Designing a small helical binder for FliS

The target is the flagellar protein FliS from Rhodobacterales, possibly a single domain of it. The site lies mainly along two of its helices, where nonpolar side chains sit among polar and charged ones. All structures and binding effects described here are computed, and none has been measured.

Target sequence: MSLHLARQTYKRAAQTDDALPADPHAVIGVALAELHSALGTLAAAAELRRPLPPRSMTLALSSIYLLQSSLDFERGGEIATSLFQVYEYCREQVAVAFRDKGEGADGLARATEFIATLREAWQSMDARGAAG

Starting binder, 85 residues: SNKYTRAIIKILKILLDFLADLEKEKKKKKKKGDDKEKIEKIEKLIKDLKRGLRRFVRRYMRENGDDLSEEEMDEFRSIYRRLEQ

Modelled complex:
Amino acid sequence: MSLHLARQTYKRAAQTDDALPADPHAVIGVALAELHSALGTLAAAAELRRPLPPRSMTLALSSIYLLQSSLDFERGGEIATSLFQVYEYCREQVAVAFRDKGEGADGLARATEFIATLREAWQSMDARGAAG
Amino acid sequence: SNKYTRAIIKILKILLDFLADLEKEKKKKKKKGDDKEKIEKIEKLIKDLKRGLRRFVRRYMRENGDDLSEEEMDEFRSIYRRLEQ
């Protein structure tokens, strides 16, 4: 899998004058992993009708913000637009579950499954992998 | 070239699976008699995703067709058909 799609879909983060991430592909991978974990925790809490952990809500929302703000619409085109819309769906499911845990559990589970699958695809796009 | 195209096909299939899940969610909300506004939001998302992805697939096949294997072209055609439903 090539890093080429990653660079067409997501901007290079923080390249200019801050602590530079060593690999933009790795930064997005971490964000997807954190979002997947946070959504899973929220989905489990919602299913059990327990209070949504505030830290997991914060992690989910900040991860979604990072992923959306990292999209490169000029180079990524309709794929970037589609991913933005799916991330909006994820954010809305957190809001639904915050208002009504019983209503939001299915949406959070669906979002969790999508992010898990996207994360697996993203990880398989490692440009530094041994020749396949 | 081949690795990039395979990554695109993989992402498109993930988005198709998500669309299928959204269709199931829409049907479930309709059966429950859920809020009309919530159902309309899901319908708009499905419609917008399908439209954008159909445009992408059509453009990608047109611009890259000479570099696609027959298997890759068949996958794009299959994806496009599913996006038209």
């Amino acid at each position: 899998m090539s890093l080429h799609l990653a660079r067409q879909t997501y901007k290079r983060a923080a390249q200019t004058d801050d602590a530079l991430p060593a690999d933009p592909h790795a930064v997005i991978g971490v964000a997807l992993a954190e979002l997947h974990s946070a959504l899973g925790t929220l989905a489990a809490a919602a299913e059990l009708r327990r209070p949504l952990p505030p830290r997991s809500m914060t992690l989910a929302l900040s991860s979604i913000y990072l992923l959306q703000s990292s999209l490169d619409f000029e180079r990524g085109g309709e794929i970037a637009t589609s991913l933005f819309q799916v991330y909006e769906y994820c954010r809305e499911q957190v809001a639904v579950a915050f208002r009504d845990k019983g209503e939001g559990a299915d949406g959070l589970a669906r979002a969790t499954e999508f992010i898990a699958t996207l994360r697996e695809a993203w990880q398989s796009m490692d440009a530094r992998g041994a020749a396949g | 070239s081949n690795k990039y195209t395979r990554a695109i096909i993989k992402i498109l299939k993930i988005l198709l699976d998500f669309l299928a899940d959204l269709e199931k969610e829409k049907k479930k909300k309709k059966k429950k008699g859920d809020d009309k506004e919530k159902i309309e939001k899901i319908e708009k998302l499905i419609k917008d995703l399908k439209r954008g992805l159909r445009r992408f697939v059509r453009r990608y096949m047109r611009e890259n067709g000479d570099d696609l294997s027959e298997e890759e072209m068949d996958e794009f055609r299959s994806i496009y058909r599913r996006l038209e439903q």

Each mutant is made from the running best, initially the starting binder, and compared with it. Replacements are always in the binder.

Problem. What happens with phenylalanine in place of Ile8 and glutamine in place of Lys29, both in the first helix?

Solution. The predicted effect is strongly negative. Ile8 has no steady target contact, and Lys29 only grazes the target's Glu103, a contact Gln29 lacks. Phe8 packs against the target's Val86, Tyr89 and Phe114, but the binder adopts a different pose. That patch previously holds binder Phe18, so the new ring may favor a competing arrangement, although neither replacement is tested alone.

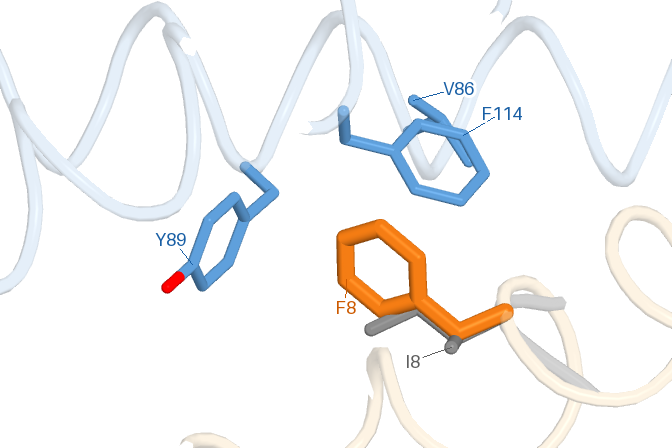
Phe8 (new, orange) and Ile8 (old, gray) by target Val86, Tyr89 and Phe114 (blue), with the old binder laid onto the new pose. Only one of the repeated predictions is pictured each time, with dashes for its possible hydrogen bonds; the discussion ignores those that don't recur across predictions.

Problem. How does glutamine in place of Phe18, in the first helix, affect the design?

Solution. The predicted effect is negative and large. Phe18 packs against the target's Val86, Tyr89, Arg110 and Phe114, whereas the mutant cannot be placed reliably on the target. A polar amide is probably a poor substitute for a ring in this largely hydrophobic patch.

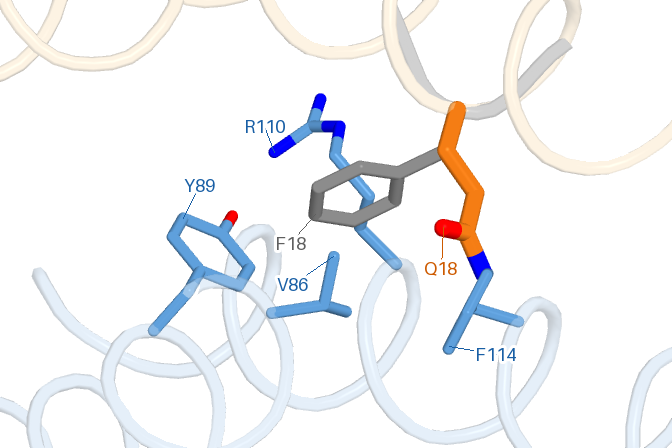
Glutamine in place of Phe18 near target Val86, Tyr89, Arg110 and Phe114, with the mutant laid onto the earlier pose.

Problem. What follows from valine in place of Ala7 in the first helix and leucine in place of Lys38 in the second?

Solution. Together they have a strongly negative predicted effect. Val7 rests on the target's Met125, as alanine does. Lys38's salt bridge to the target's Glu103 disappears, and leucine makes no lasting contact. The lost charge pair could matter, but so could valine's weaker helix preference.

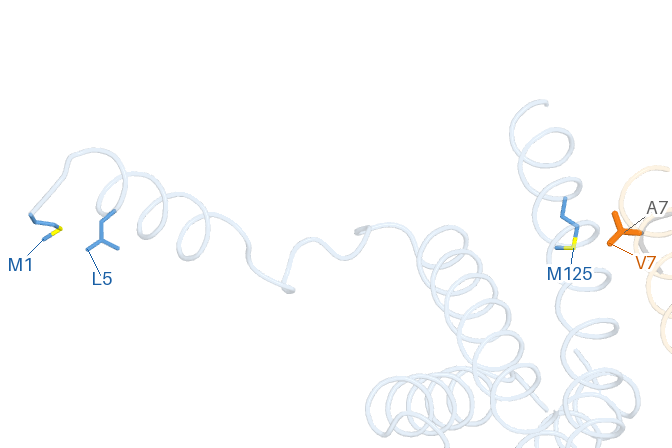
Valine in place of Ala7, with target Met1, Leu5 and Met125.

Problem. How does the binder fare with methionine in place of Phe56, in the second helix?

Solution. The predicted effect is heavily negative. Both side chains lie against the target's Glu78 and Ile79, so the contacts alone do not explain it. A broad, rigid ring may cover this surface better than a flexible chain.

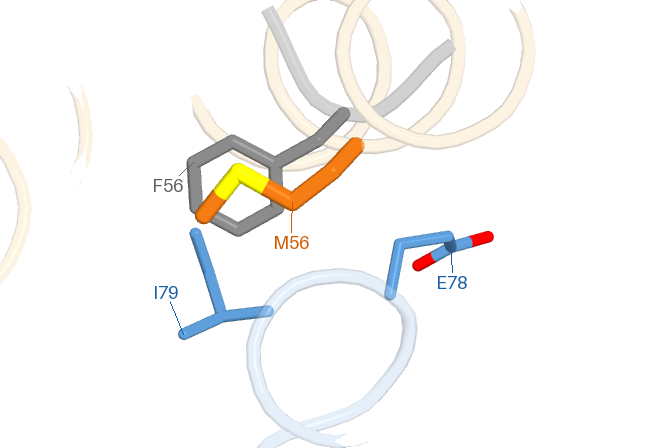
Methionine in place of Phe56, with target Glu78 and Ile79.

Problem. What does valine in place of Asp21, in the first helix, do?

Solution. The predicted effect is plainly positive, and this mutant becomes the running best. Asp21 packs against the target's Arg110 but also lies near the like-charged Glu113. Valine removes that charge and packs on the target's Tyr89, which plausibly explains the gain.

Nearby contacts shift too. Binder Leu15 moves from the target's Phe114 to Ser82, and binder Phe18 picks up Gln85. Binder Leu22 and Glu25 stop packing on Tyr89 and Arg110, respectively.

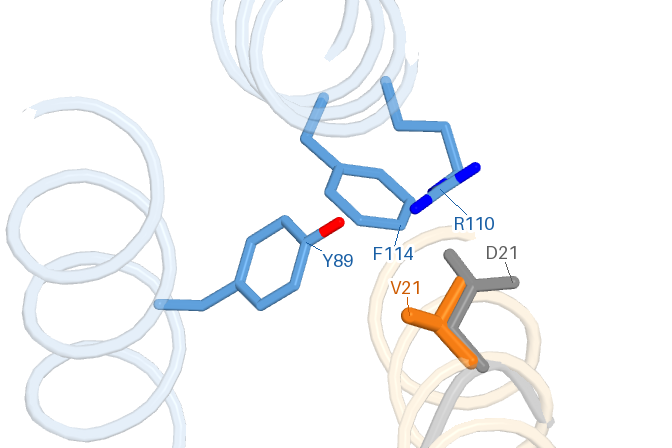
Valine in place of Asp21 near target Tyr89, Arg110 and Phe114, with the old binder laid onto the new pose.

Problem. With Val21 carried forward, what comes of phenylalanine in place of Leu15, in the first helix?

Solution. Here the predicted effect is clearly negative. Leu15 packs on the target's Ser82. The ring keeps that contact and reaches Leu83 and Val86, while binder Val21 gains the target's Arg110. These added contacts do not account for the decline.

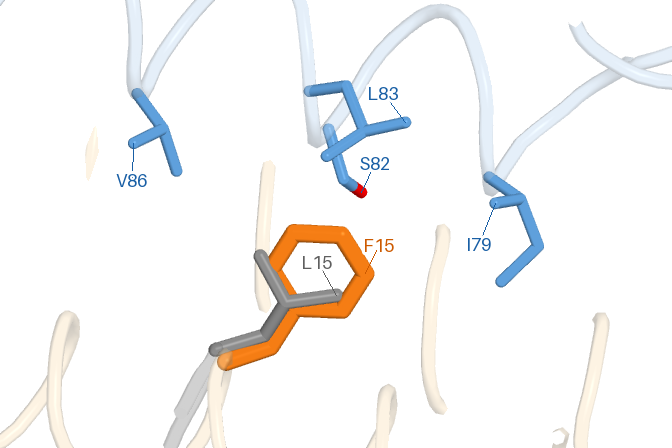
Phenylalanine in place of Leu15, with target Ile79, Ser82, Leu83 and Val86.

Problem. What is the result of leucine in place of both Ile8 and Phe18, in the first helix?

Solution. The pair has a plainly negative predicted effect. Position 8 trades a glancing contact with the target's Leu5 for one with Ile79. Leu18 keeps the ring's target partners, Gln85, Val86, Tyr89 and Phe114, and binder Ala7, Ile11 and Asp17 gain contacts. Leucine may fill the ring's space less well, though this mutant cannot separate the replacements.

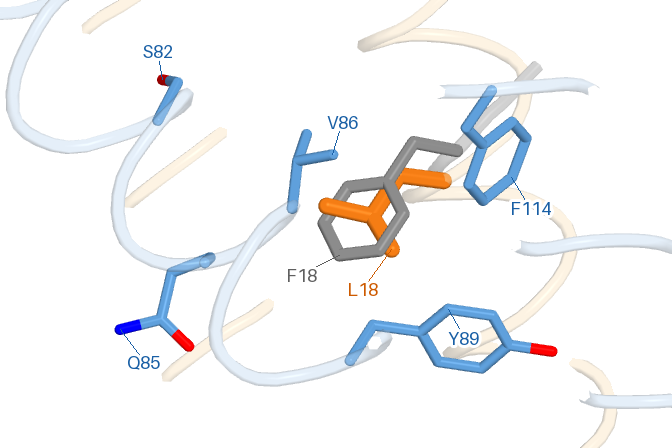
Leucine in place of Phe18, with target Ser82, Gln85, Val86, Tyr89 and Phe114.

Problem. What about histidine in place of Lys10 in the first helix, with phenylalanine in place of Gly52 in the second?

Solution. The predicted effect is severely negative, and no dependable pose emerges. Beforehand, Lys10 lies against the target's Ala121, and Gly52 just brushes Glu78. A ring may not fit where glycine sits so close, or histidine may poorly mimic lysine's long chain.

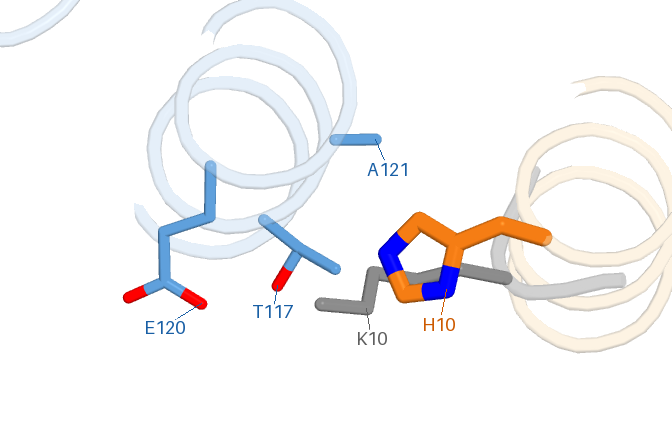
Histidine in place of Lys10, with target Thr117, Glu120 and Ala121.

Problem. How does the second helix respond to tyrosine in place of both Leu49 and Arg59?

Solution. A large negative effect is predicted. In the running best, Leu49 packs on the target's Ser82 and Gln85, and Arg59 forms a salt bridge with Glu78. The mutant's placement is uncertain. Crowding at 49, the lost charge at 59, or both could be responsible.

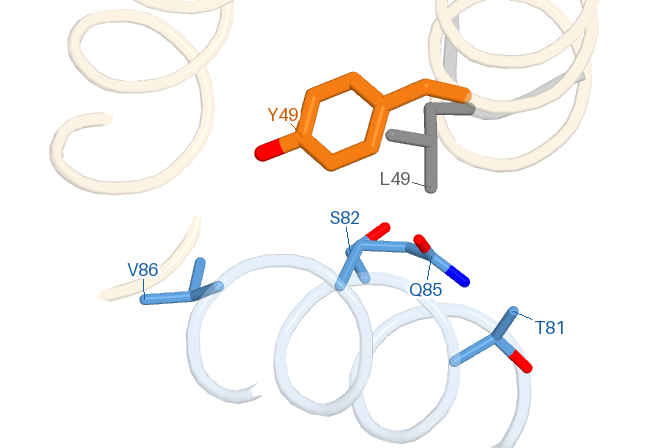
Tyrosine in place of Leu49, with target Thr81, Ser82, Gln85 and Val86.

Problem. What happens with alanine in place of Val21 in the first helix and tyrosine in place of Leu53 in the second?

Solution. The predicted effect is sharply negative, and the model settles on no trustworthy complex. Alanine offers less surface than the valine that packs on the target's Tyr89. Tyrosine adds bulk where Leu53 only skims the target's Glu78, Ile79 and Ser82. Either might upset the fit.

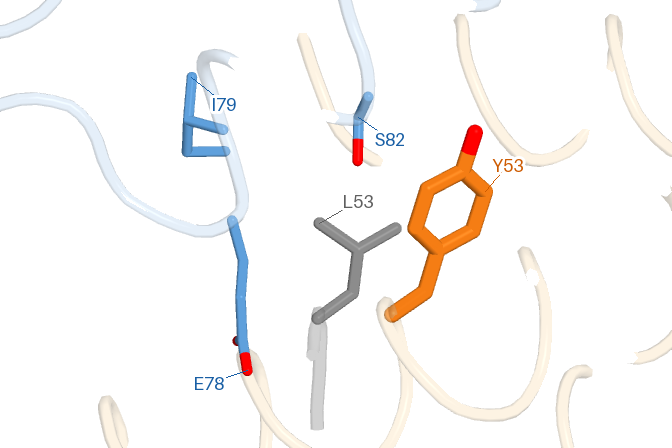
Tyrosine in place of Leu53, with target Glu78, Ile79 and Ser82.

Problem. What is the effect of tryptophan in place of both Ala7 and Ile11, in the first helix?

Solution. It is predicted to be clearly negative. Both original residues pack on the target's Met125, as do both tryptophans, and Trp11 also reaches Ile79, Leu83, Leu118 and Trp122. Binder Lys10 and Leu15 gain contacts, while binder Ile14 shifts from the target's Thr117 to Ala121. The bulky rings may disturb how the helix sits, despite the wider contact.

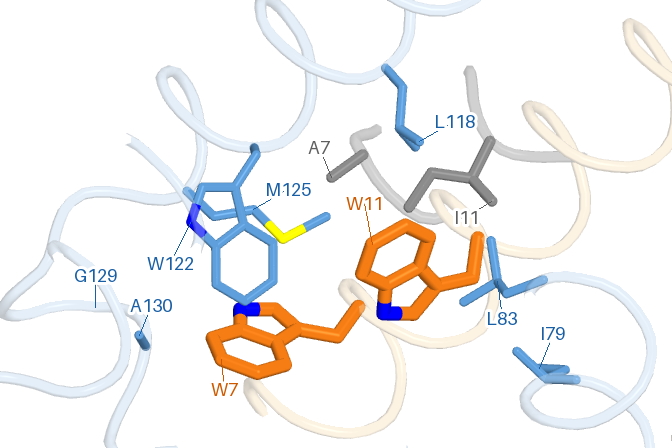
Tryptophan in place of Ala7 and Ile11, with target Ile79, Leu83, Leu118, Trp122, Met125, Gly129 and Ala130.

Problem. What comes of leucine in place of Ile8 and lysine in place of Leu22, both in the first helix?

Solution. The predicted effect is strongly positive, making this mutant the running best. Where Ile8 merely grazes the target's Leu5, Leu8 packs on Ile79. Leu22 has no steady target contact, whereas Lys22 lightly touches the target's Glu92. Binder Tyr4 moves from the target's Leu5 to Met125, and binder Val21 gains Arg110.

Better hydrophobic packing at 8 and a positive charge near a glutamate could both help, although no salt bridge appears at 22. Neither replacement can take sole credit.

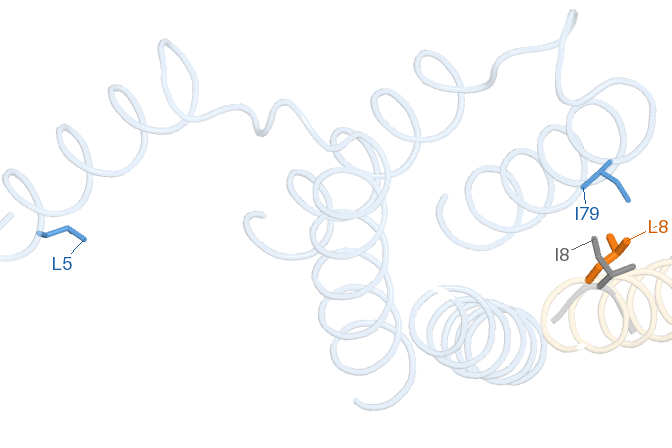
Leucine in place of Ile8, with target Leu5 and Ile79.

Problem. With Leu8, Val21 and Lys22 carried forward, what does phenylalanine in place of Leu15 do?

Solution. The predicted effect is neutral, so leucine stays. The ring extends leucine's contact with the target's Ser82 to Ile79, Leu83 and Val86. Since this replacement is unfavorable earlier, its cost seems to depend on the surrounding binder, and in neither setting does extra contact help.

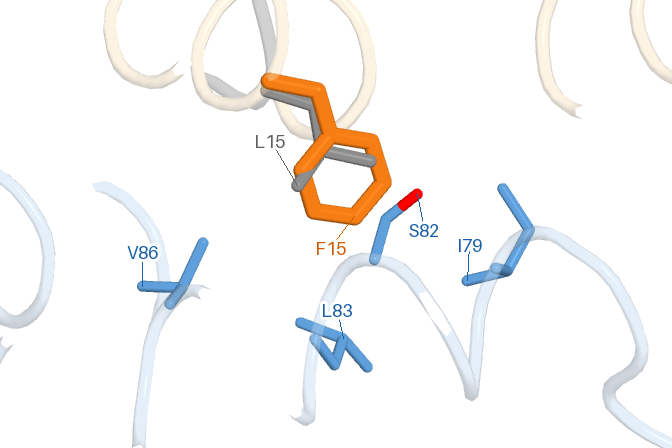
Phenylalanine in place of Leu15, with target Ile79, Ser82, Leu83 and Val86.

Problem. What if phenylalanine in place of Leu15 comes with aspartate in place of Ala20, also in the first helix?

Solution. The prediction is essentially unchanged, and the running best stands. Phe15 again meets the target's Ile79, Ser82, Leu83 and Val86. Neither residue at 20 steadily touches the target, which probably explains why the added charge is tolerated.

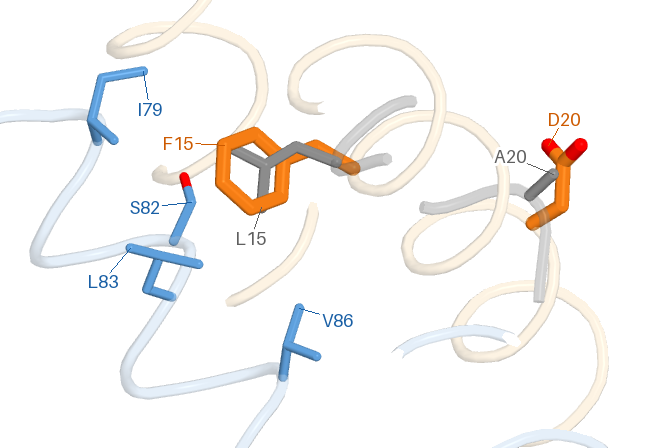
Phenylalanine in place of Leu15 and aspartate in place of Ala20, with target Ile79, Ser82, Leu83 and Val86.

Problem. How does alanine in place of Lys3, early in the first helix, affect the design?

Solution. The predicted effect is negligible, and Lys3 is kept. Lysine sits near the like-charged Arg128 of the target, while alanine only brushes Ser124, Met125 and Ala130. Any repulsion at this edge is probably weak, since water can screen exposed charges.

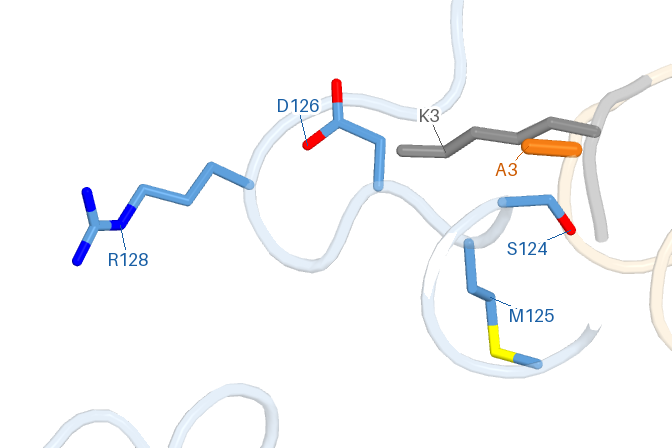
Alanine in place of Lys3, with target Ser124, Met125, Asp126 and Arg128.

Problem. What follows from leucine in place of Phe18 on its own?

Solution. The predicted effect is strongly negative. Leucine still touches the target's Gln85, Val86, Tyr89 and Phe114. Binder Ala7 gains the target's Ala121, and binder Ile14 and Asp17 gain Phe114, which binder Val21 loses. With glutamine also faring badly here, hydrophobicity alone seems insufficient, and the ring's size and flat shape probably matter.

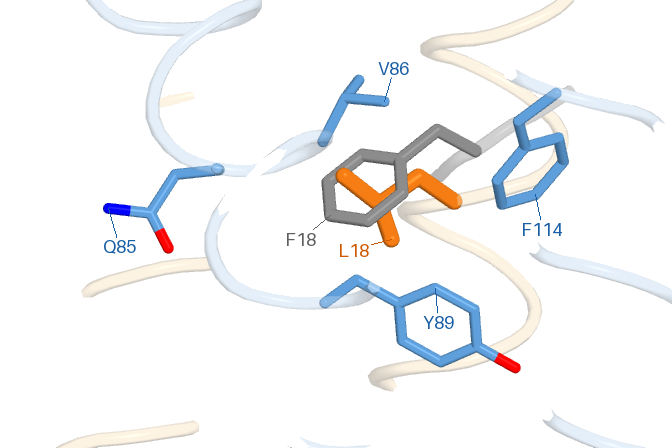
Leucine in place of Phe18, with target Gln85, Val86, Tyr89 and Phe114.

The best design overall has leucine in place of Ile8, valine in place of Asp21 and lysine in place of Leu22. It is predicted to be far better than the start, with a confidently modelled interface.

Final sequence: SNKYTRALIKILKILLDFLAVKEKEKKKKKKKGDDKEKIEKIEKLIKDLKRGLRRFVRRYMRENGDDLSEEEMDEFRSIYRRLEQ

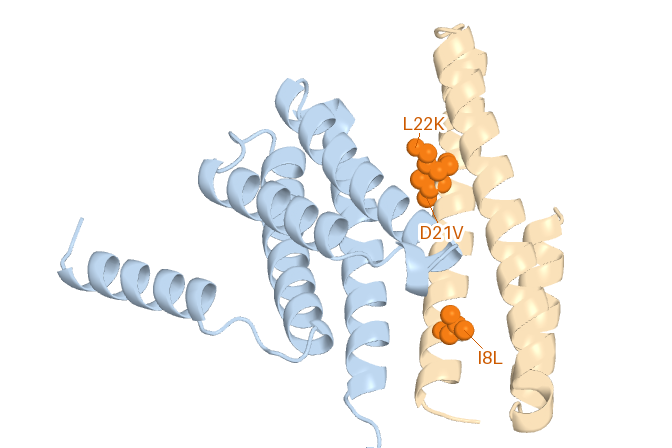
The final complex, with the target pale blue, the binder pale orange and the side chains that differ from the start as orange spheres.

For this target, the predictions favor phenylalanine at binder position 18, against the target's Gln85, Val86, Tyr89 and Phe114, and at 56, against Glu78 and Ile79. They prefer nonpolar valine to aspartate at 21, beside the target's Tyr89, Arg110 and Phe114. Leucine at 8, on the target's Ile79, and lysine at 22 are favored as a pair.

Around these, binder Tyr4 and Ala7 cover the target's Met125, and binder Lys10, Ile11 and Ile14 cover Ala121, Leu118 and Thr117. Binder leucines 15, 45 and 49 line the target helix around Ser82 and Gln85, while binder Arg59 pairs with Glu78. Binder positions 3 and 20 appear tolerant.

The predictions argue against giving up either ring at 18 or 56, and against adding aromatic bulk simply to touch more of the target. Phenylalanine at 15 is neutral at best, and every mutant with a new ring at 7, 8, 10, 11, 49, 52, 53 or 59 fares worse, though those replacements are tested only in pairs.